Student: The target is a ketosteroid isomerase-like protein from Sphingomonas: MNKLTNWTRGAAAGTMALLLMTAVPAQAADNPQVSAEIMALARAQWAAEIAGAPIAQQNASMAEDYTEFNGDFPTLLVGKAMAMRMGDVALNDKAMFSDMQNPRVQTYGDTAILTYNFAGLRRAADGKVAPSLAKSSRVYVKQNGKWMMVHANFATIDSGH

The starting design is a 63-residue minibinder: PRFRFSPKFRRKILKLYRAVRRVVRKLFSSSSSSSSSDLESRTFNRLFHRAMELLLDVERKKR

Folding the sequences together gives this model.
Amino acid sequence: MNKLTNWTRGAAAGTMALLLMTAVPAQAADNPQVSAEIMALARAQWAAEIAGAPIAQQNASMAEDYTEFNGDFPTLLVGKAMAMRMGDVALNDKAMFSDMQNPRVQTYGDTAILTYNFAGLRRAADGKVAPSLAKSSRVYVKQNGKWMMVHANFATIDSGH
Amino acid sequence: PRFRFSPKFRRKILKLYRAVRRVVRKLFSSSSSSSSSDLESRTFNRLFHRAMELLLDVERKKR
Repeated sequence: MNKLTNWTRGAAAGTMALLLMTAVPAQAADNPQVSAEIMALARAQWAAEIAGAPIAQQNASMAEDYTEFNGDFPTLLVGKAMAMRMGDVALNDKAMFSDMQNPRVQTYGDTAILTYNFAGLRRAADGKVAPSLAKSSRVYVKQNGKWMMVHANFATIDSGH
Repeated sequence: PRFRFSPKFRRKILKLYRAVRRVVRKLFSSSSSSSSSDLESRTFNRLFHRAMELLLDVERKKR
């Protein structure tokens, strides 16, 4: 049994893997640390919503000049204050489950774009549970060391209900 | 989506949207330039946003 042959083959394969990794990594994940941070912010917001936290806590990462498109408002929603007011008068349903399918984060310096297929379940005050589906985009800008959401588009998908 | 409105409240929002659009169209009905079209759009956005703030305040007080 020749251990030197196995080590030599292993070293050559390792060298080729290193060369491929240095040629590929800049294009693959864009920025894995930023991607993890941005997705964690969206998941933290949903966790706060599911826990029934105050609206201000749910929107802690929202910028003051935030803008939004959503399916229940006919024009661009402008401002964090307006977004929070809309949340205050929304249906008294409770988010039970929220999921981010096909997530992708594209990073351009201090700007990051999160896109995903949203899949969730909400319970109405009468106990009825319904799906909540959307194609979602969120734009974050790093401001004073923190990623702040400056824009979102929540394109609701008709669930057939 | 982060929130949903009741069908009744969505109808109120659409009614408000149409009302503000009618008023703004009347204010600019004699204008034909592209400059006045841009001003009309900005005027609509400001007025609708203000009207929505009032509508939301009224709706919140019912809760």

How does it sit?

Tutor: Every structure and outcome here is a computer prediction, with nothing measured. The binder's opening loop reaches target Glu68, Asp72 and Leu91. Its first helix lies against target Phe73, Pro74 and Thr75. Its second meets that same loop, then follows the target helix bearing Met82, Arg85 and Val89.

Student: Binder Arg4 shares a backbone hydrogen bond with target Leu91. Tighter or looser after R4W?

Tutor: Tighter, as modelled, so this mutant becomes the parent sequence. The bond goes, but Trp4 rests against target Asp93, and its broad ring may compensate.

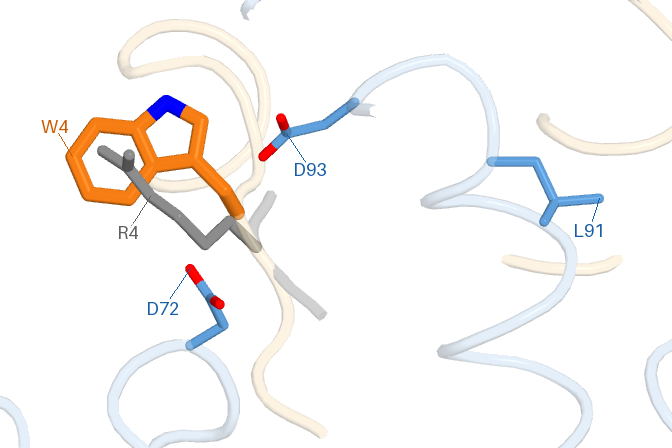
R4W beside target Leu91 and Asp93, with the old side chain gray, the new orange and target residues blue. These views use one predicted model apiece and draw its polar contacts as dashes; the discussion ignores those that don't recur across predictions.

Student: Binder Pro1 grazes target Phe154, Trp4 meets Asp93, and Phe5 touches Asp72, Met86, Val89 and Ala90. Should P1S, W4R and F5V bind worse?

Tutor: No, they should bind better, and all carry forward. Ser1 makes little contact, Arg4 recovers its backbone bond, and Val5 makes one to target Asp72. A smaller residue 5 may help the loop settle, though no swap is isolated.

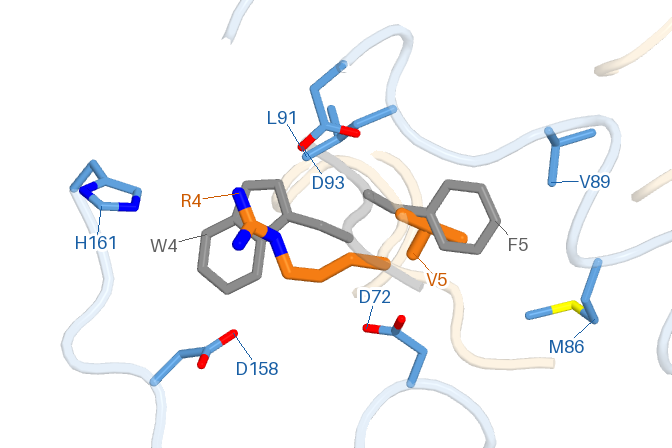
F5V and W4R with target Asp72, Leu91 and Asp93.

Student: Binder Leu39 has no lasting contact, while His49 touches target Phe73, Val78 and Met82 and bonds to the Leu76 and Val78 backbones. What happens with L39E and H49Q?

Tutor: Predicted binding falls sharply. Gln49 retains only the Val78 bond and Met82 contact. Losing the ring probably matters, but Glu39 could contribute.

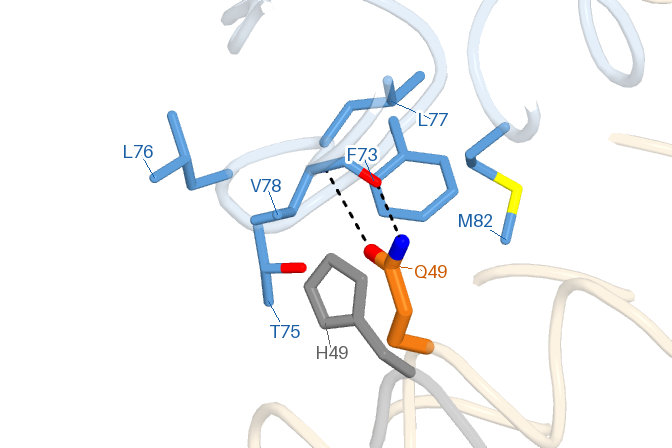
H49Q among target Phe73, Leu76, Val78 and Met82.

Student: Binder Val5 meets target Asp72, and Met52 meets Phe73. Tighter or looser after V5Q and M52V?

Tutor: Much looser, by prediction. Both keep their partners, and Val52 gains target Met82 as binder Leu56 loses it. The contacts hardly explain so large a drop.

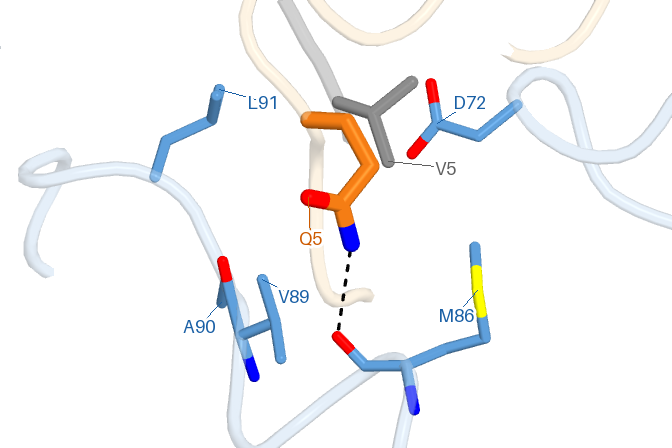
V5Q near target Asp72 and Met86.

Student: Binder Ser1 brushes target Glu68 and Phe154, Phe48 covers Phe73 through Thr75, and Arg63 bonds to the backbone from Asp88 through Ala90. Should S1M, F48I and R63D weaken binding?

Tutor: Yes, the expected loss is large. Met1 gains target Phe118 and Thr156, but Ile48 and Asp63 scarcely reach the target. Losing both aromatic packing and hydrogen bonds plausibly outweighs that gain.

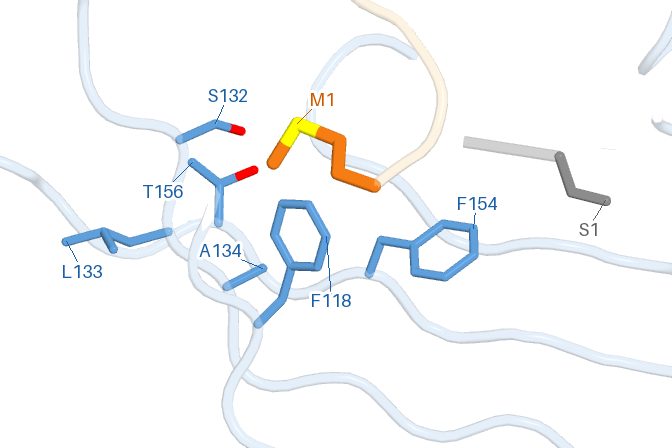
S1M near target Phe118 and Thr156, with the old binder laid onto the new pose.

Student: Binder Asp57 forms a salt bridge with target Arg85, and Glu59 touches Val89. What do D57W and E59L do?

Tutor: Computed binding decreases. Trp57 lies against Arg85 and Leu59 keeps Val89, but packing may not repay the lost charge pair. Binder Arg4 also loses its bond to target Leu91.

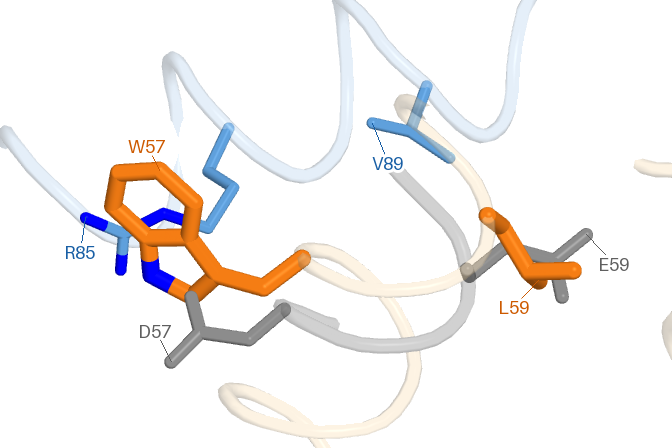
E59L and D57W beside target Arg85 and Val89.

Student: Binder Leu56 nestles among target Met82, Arg85, Met86 and Val89, next to Asp57's bridge. Tighter or looser after L56R and D57Y?

Tutor: Far looser, in the model. Arg56 pairs with target Asp88 but sits near the positive Arg85, and Tyr57 finds no stable partner. Charge probably suits this largely oily patch poorly.

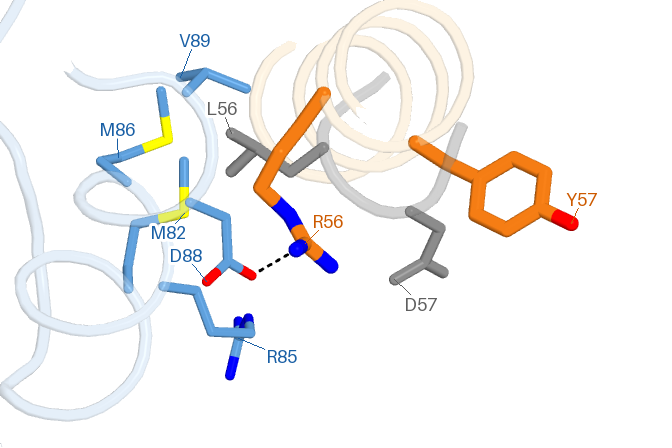
L56R and D57Y with target Met82, Arg85 and Asp88.

Student: Binder Glu53 has a backbone hydrogen bond with target Arg85, and Arg63 holds the backbone around Val89. Should E53W with R63I bind worse?

Tutor: Yes, it is predicted to trail the parent sequence. Trp53 touches target Ala81, Met82 and Arg85, and Ile63 reaches Leu91. The old hydrogen bonds and binder Asp57's bridge disappear, perhaps costing more than the packing returns.

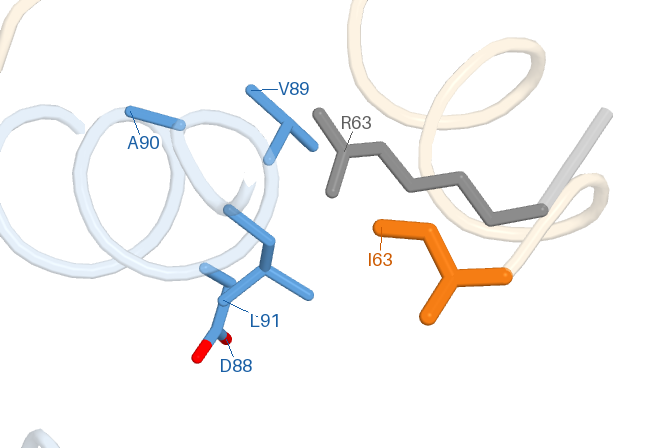
R63I alongside target Asp88 through Leu91.

Student: Binder Ile13 rests on target Pro74. What follows from I13H?

Tutor: Modelled binding drops steeply. His13 touches target Phe73 and Pro74 and bonds to Thr75, but the pose shifts, and binder Tyr17 and Phe48 lose Pro74. The polar ring seems to unsettle its neighbours' packing.

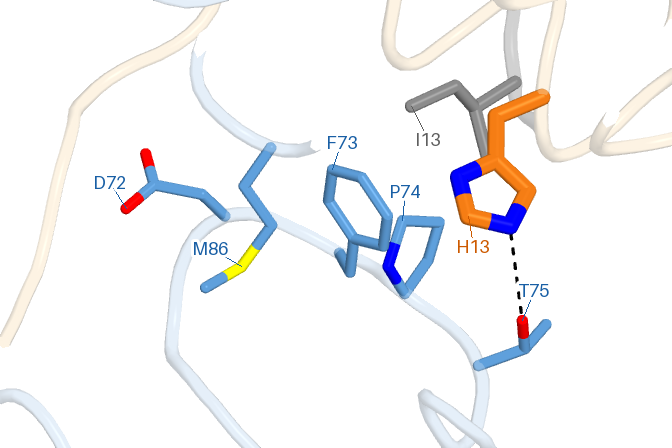
I13H against target Phe73, Pro74 and Thr75.

Student: Binder Leu14 also touches target Pro74, while Arg63 grips the backbone around Val89. Tighter or looser after L14E and R63N?

Tutor: Looser, as computed. Neither replacement keeps a stable contact. Glutamate likely suits proline's nonpolar ring poorly, and asparagine may lack the reach.

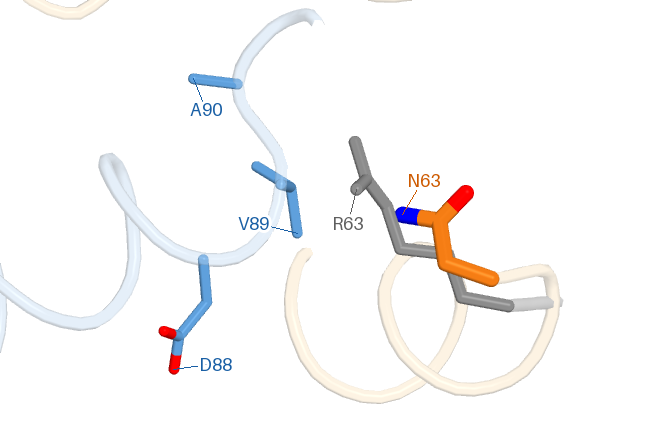
R63N near target Asp88, Val89 and Ala90.

Student: Binder Ile13 meets target Pro74, Asn45 skims Thr75, and Arg63 has those backbone bonds. Should I13L, N45D and R63I bind worse?

Tutor: Yes, far worse by prediction. Leu13 keeps Pro74, though binder Leu14 loses it, and Asp45 has no lasting contact. Ile63 touches target Val89, but its side chain cannot donate hydrogen bonds, which may be part of the cost.

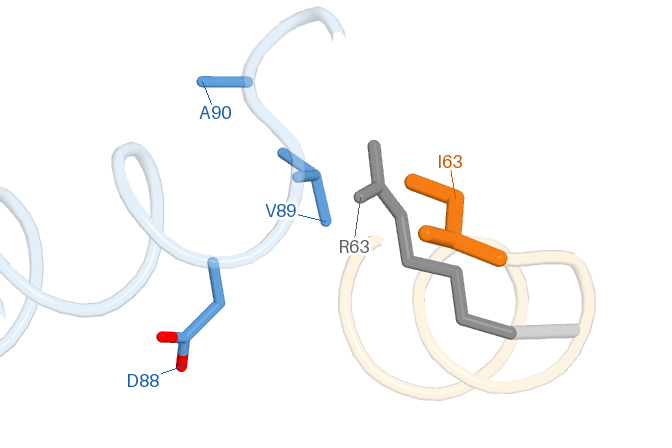
R63I near target Asp88, Val89 and Ala90.

Student: Binder Phe3 touches target Asn70, Leu77 and Met86, Met52 touches Phe73, and Asp57 pairs with Arg85. What happens with F3R, M52R and D57Y?

Tutor: Expected binding falls greatly, and the pose is too uncertain to read contacts from. Putting charges at two packing positions is a plausible cause.

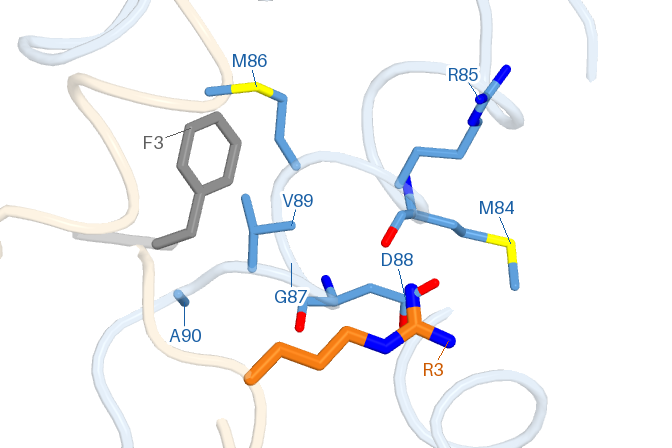
F3R near target Met84 through Ala90, with the mutant laid onto the earlier design's pose.

Student: Binder Leu54 has no regular target partner. Tighter or looser after L54D?

Tutor: Looser, the model suggests. Asp54 has no partner either, so the effect is presumably indirect. Contacts rearrange elsewhere, with binder Arg4 trading its bond to target Leu91 for one to Asp72, but they offer no clear explanation.

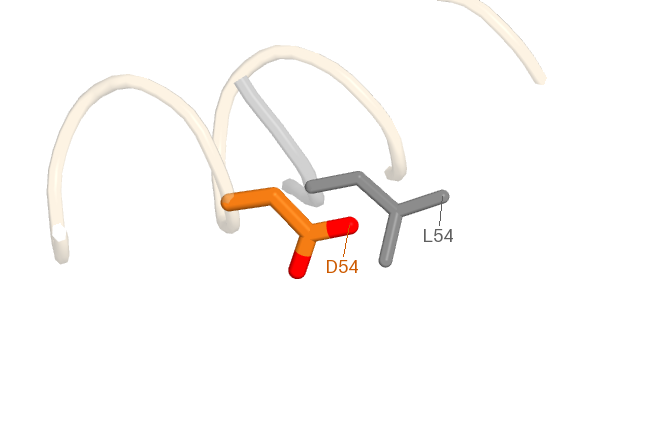
L54D, with no target residue close enough to draw.

Student: Binder Leu14 and Phe48 lie on the target's Pro74 loop, and Leu56 on its Met82 helix. Should L14M, F48Y and L56K weaken binding?

Tutor: Yes, severely in the prediction, and no reliable pose emerges. Lysine, like arginine earlier, may be unwelcome beside target Arg85, but three swaps share this result.

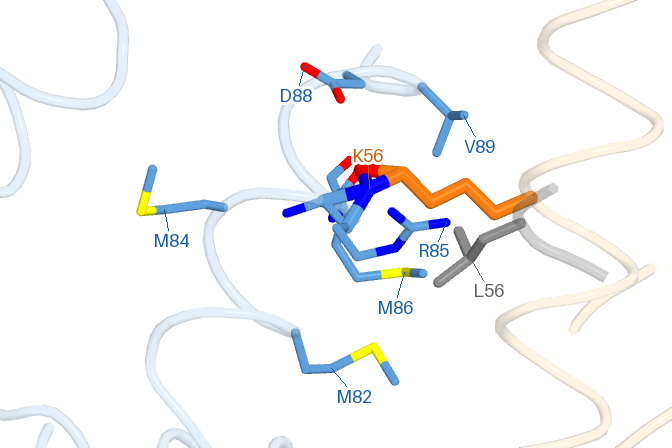
L56K with target Met82, Arg85, Met86 and Val89.

Student: Binder Phe48 covers target Phe73 through Thr75, and Asp57 bridges to Arg85. What do the conservative swaps F48Y and D57E do?

Tutor: Predicted binding decreases greatly. Tyr48 keeps the same partners, while Glu57 only grazes Arg85. The bridge may need aspartate's length, or the added hydroxyl may fit badly.

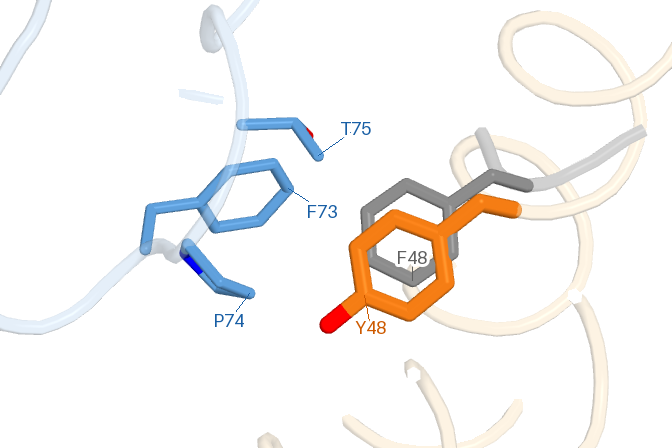
F48Y over target Phe73, Pro74 and Thr75.

Student: Binder Asn45 skims target Thr75, and Leu54 lacks a stable contact. Tighter or looser after N45I and L54P?

Tutor: Tighter, as modelled, and both swaps are kept. Ile45 brushes target Leu76 and Val78, while Pro54 has no lasting contact. Binder His49 gains target Leu77, and Phe3 gains Glu68. Proline usually disturbs helices, so a subtle reshaping is conceivable, but neither swap can be credited alone.

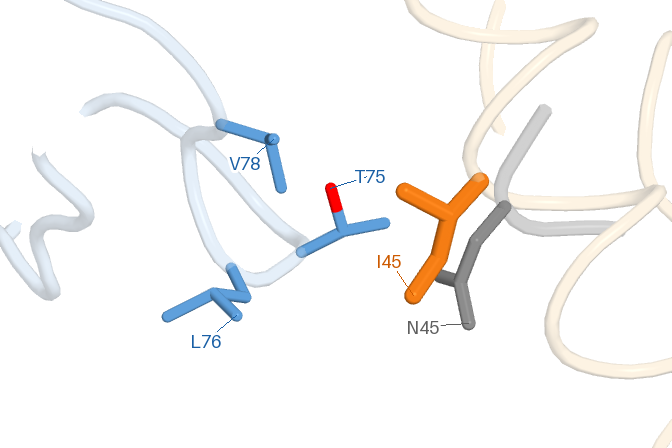
N45I beside target Thr75, Leu76 and Val78.

Student: Which design is best overall?

Tutor: That last mutant, carrying P1S, F5V, N45I and L54P, is predicted to bind far better than the start: SRFRVSPKFRRKILKLYRAVRRVVRKLFSSSSSSSSSDLESRTFIRLFHRAMEPLLDVERKKR

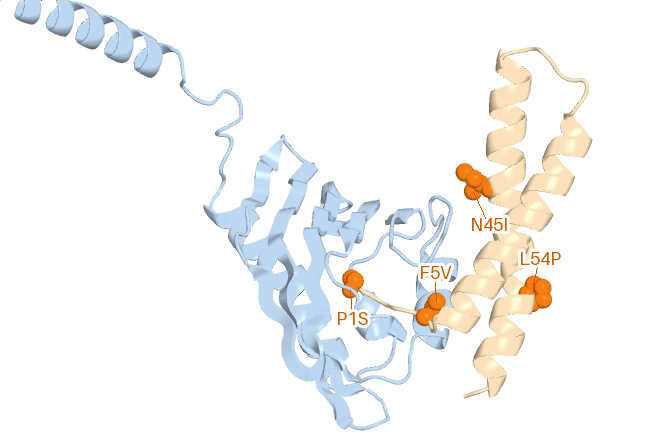
The final complex, with the target pale blue, the binder pale orange and side chains that differ from the start as orange spheres.

Student: What does this target want from a binder?

Tutor: The predictions favor nonpolar packing on two patches, edged with polar bonds. The target's Phe73 to Thr75 loop takes the binder's aliphatic Ile13 and Leu14, aromatic Tyr17 and Phe48, and flexible Met52, with His49 bonding to target backbone nearby. The target's Met82 to Val89 helix takes hydrophobic Leu56, a short acid at binder position 57, and a long hydrogen-bond donor at 63. Small Val5 suffices beside target Asp72, and binder positions 1, 45 and 54 leave some room for change.

They argue against histidine at binder position 13 and aspartate at 54. Less certainly, since those swaps come in groups, they also disfavor positive charge at 3, 52 or 56, and replacing Phe48, His49, Asp57 or Arg63.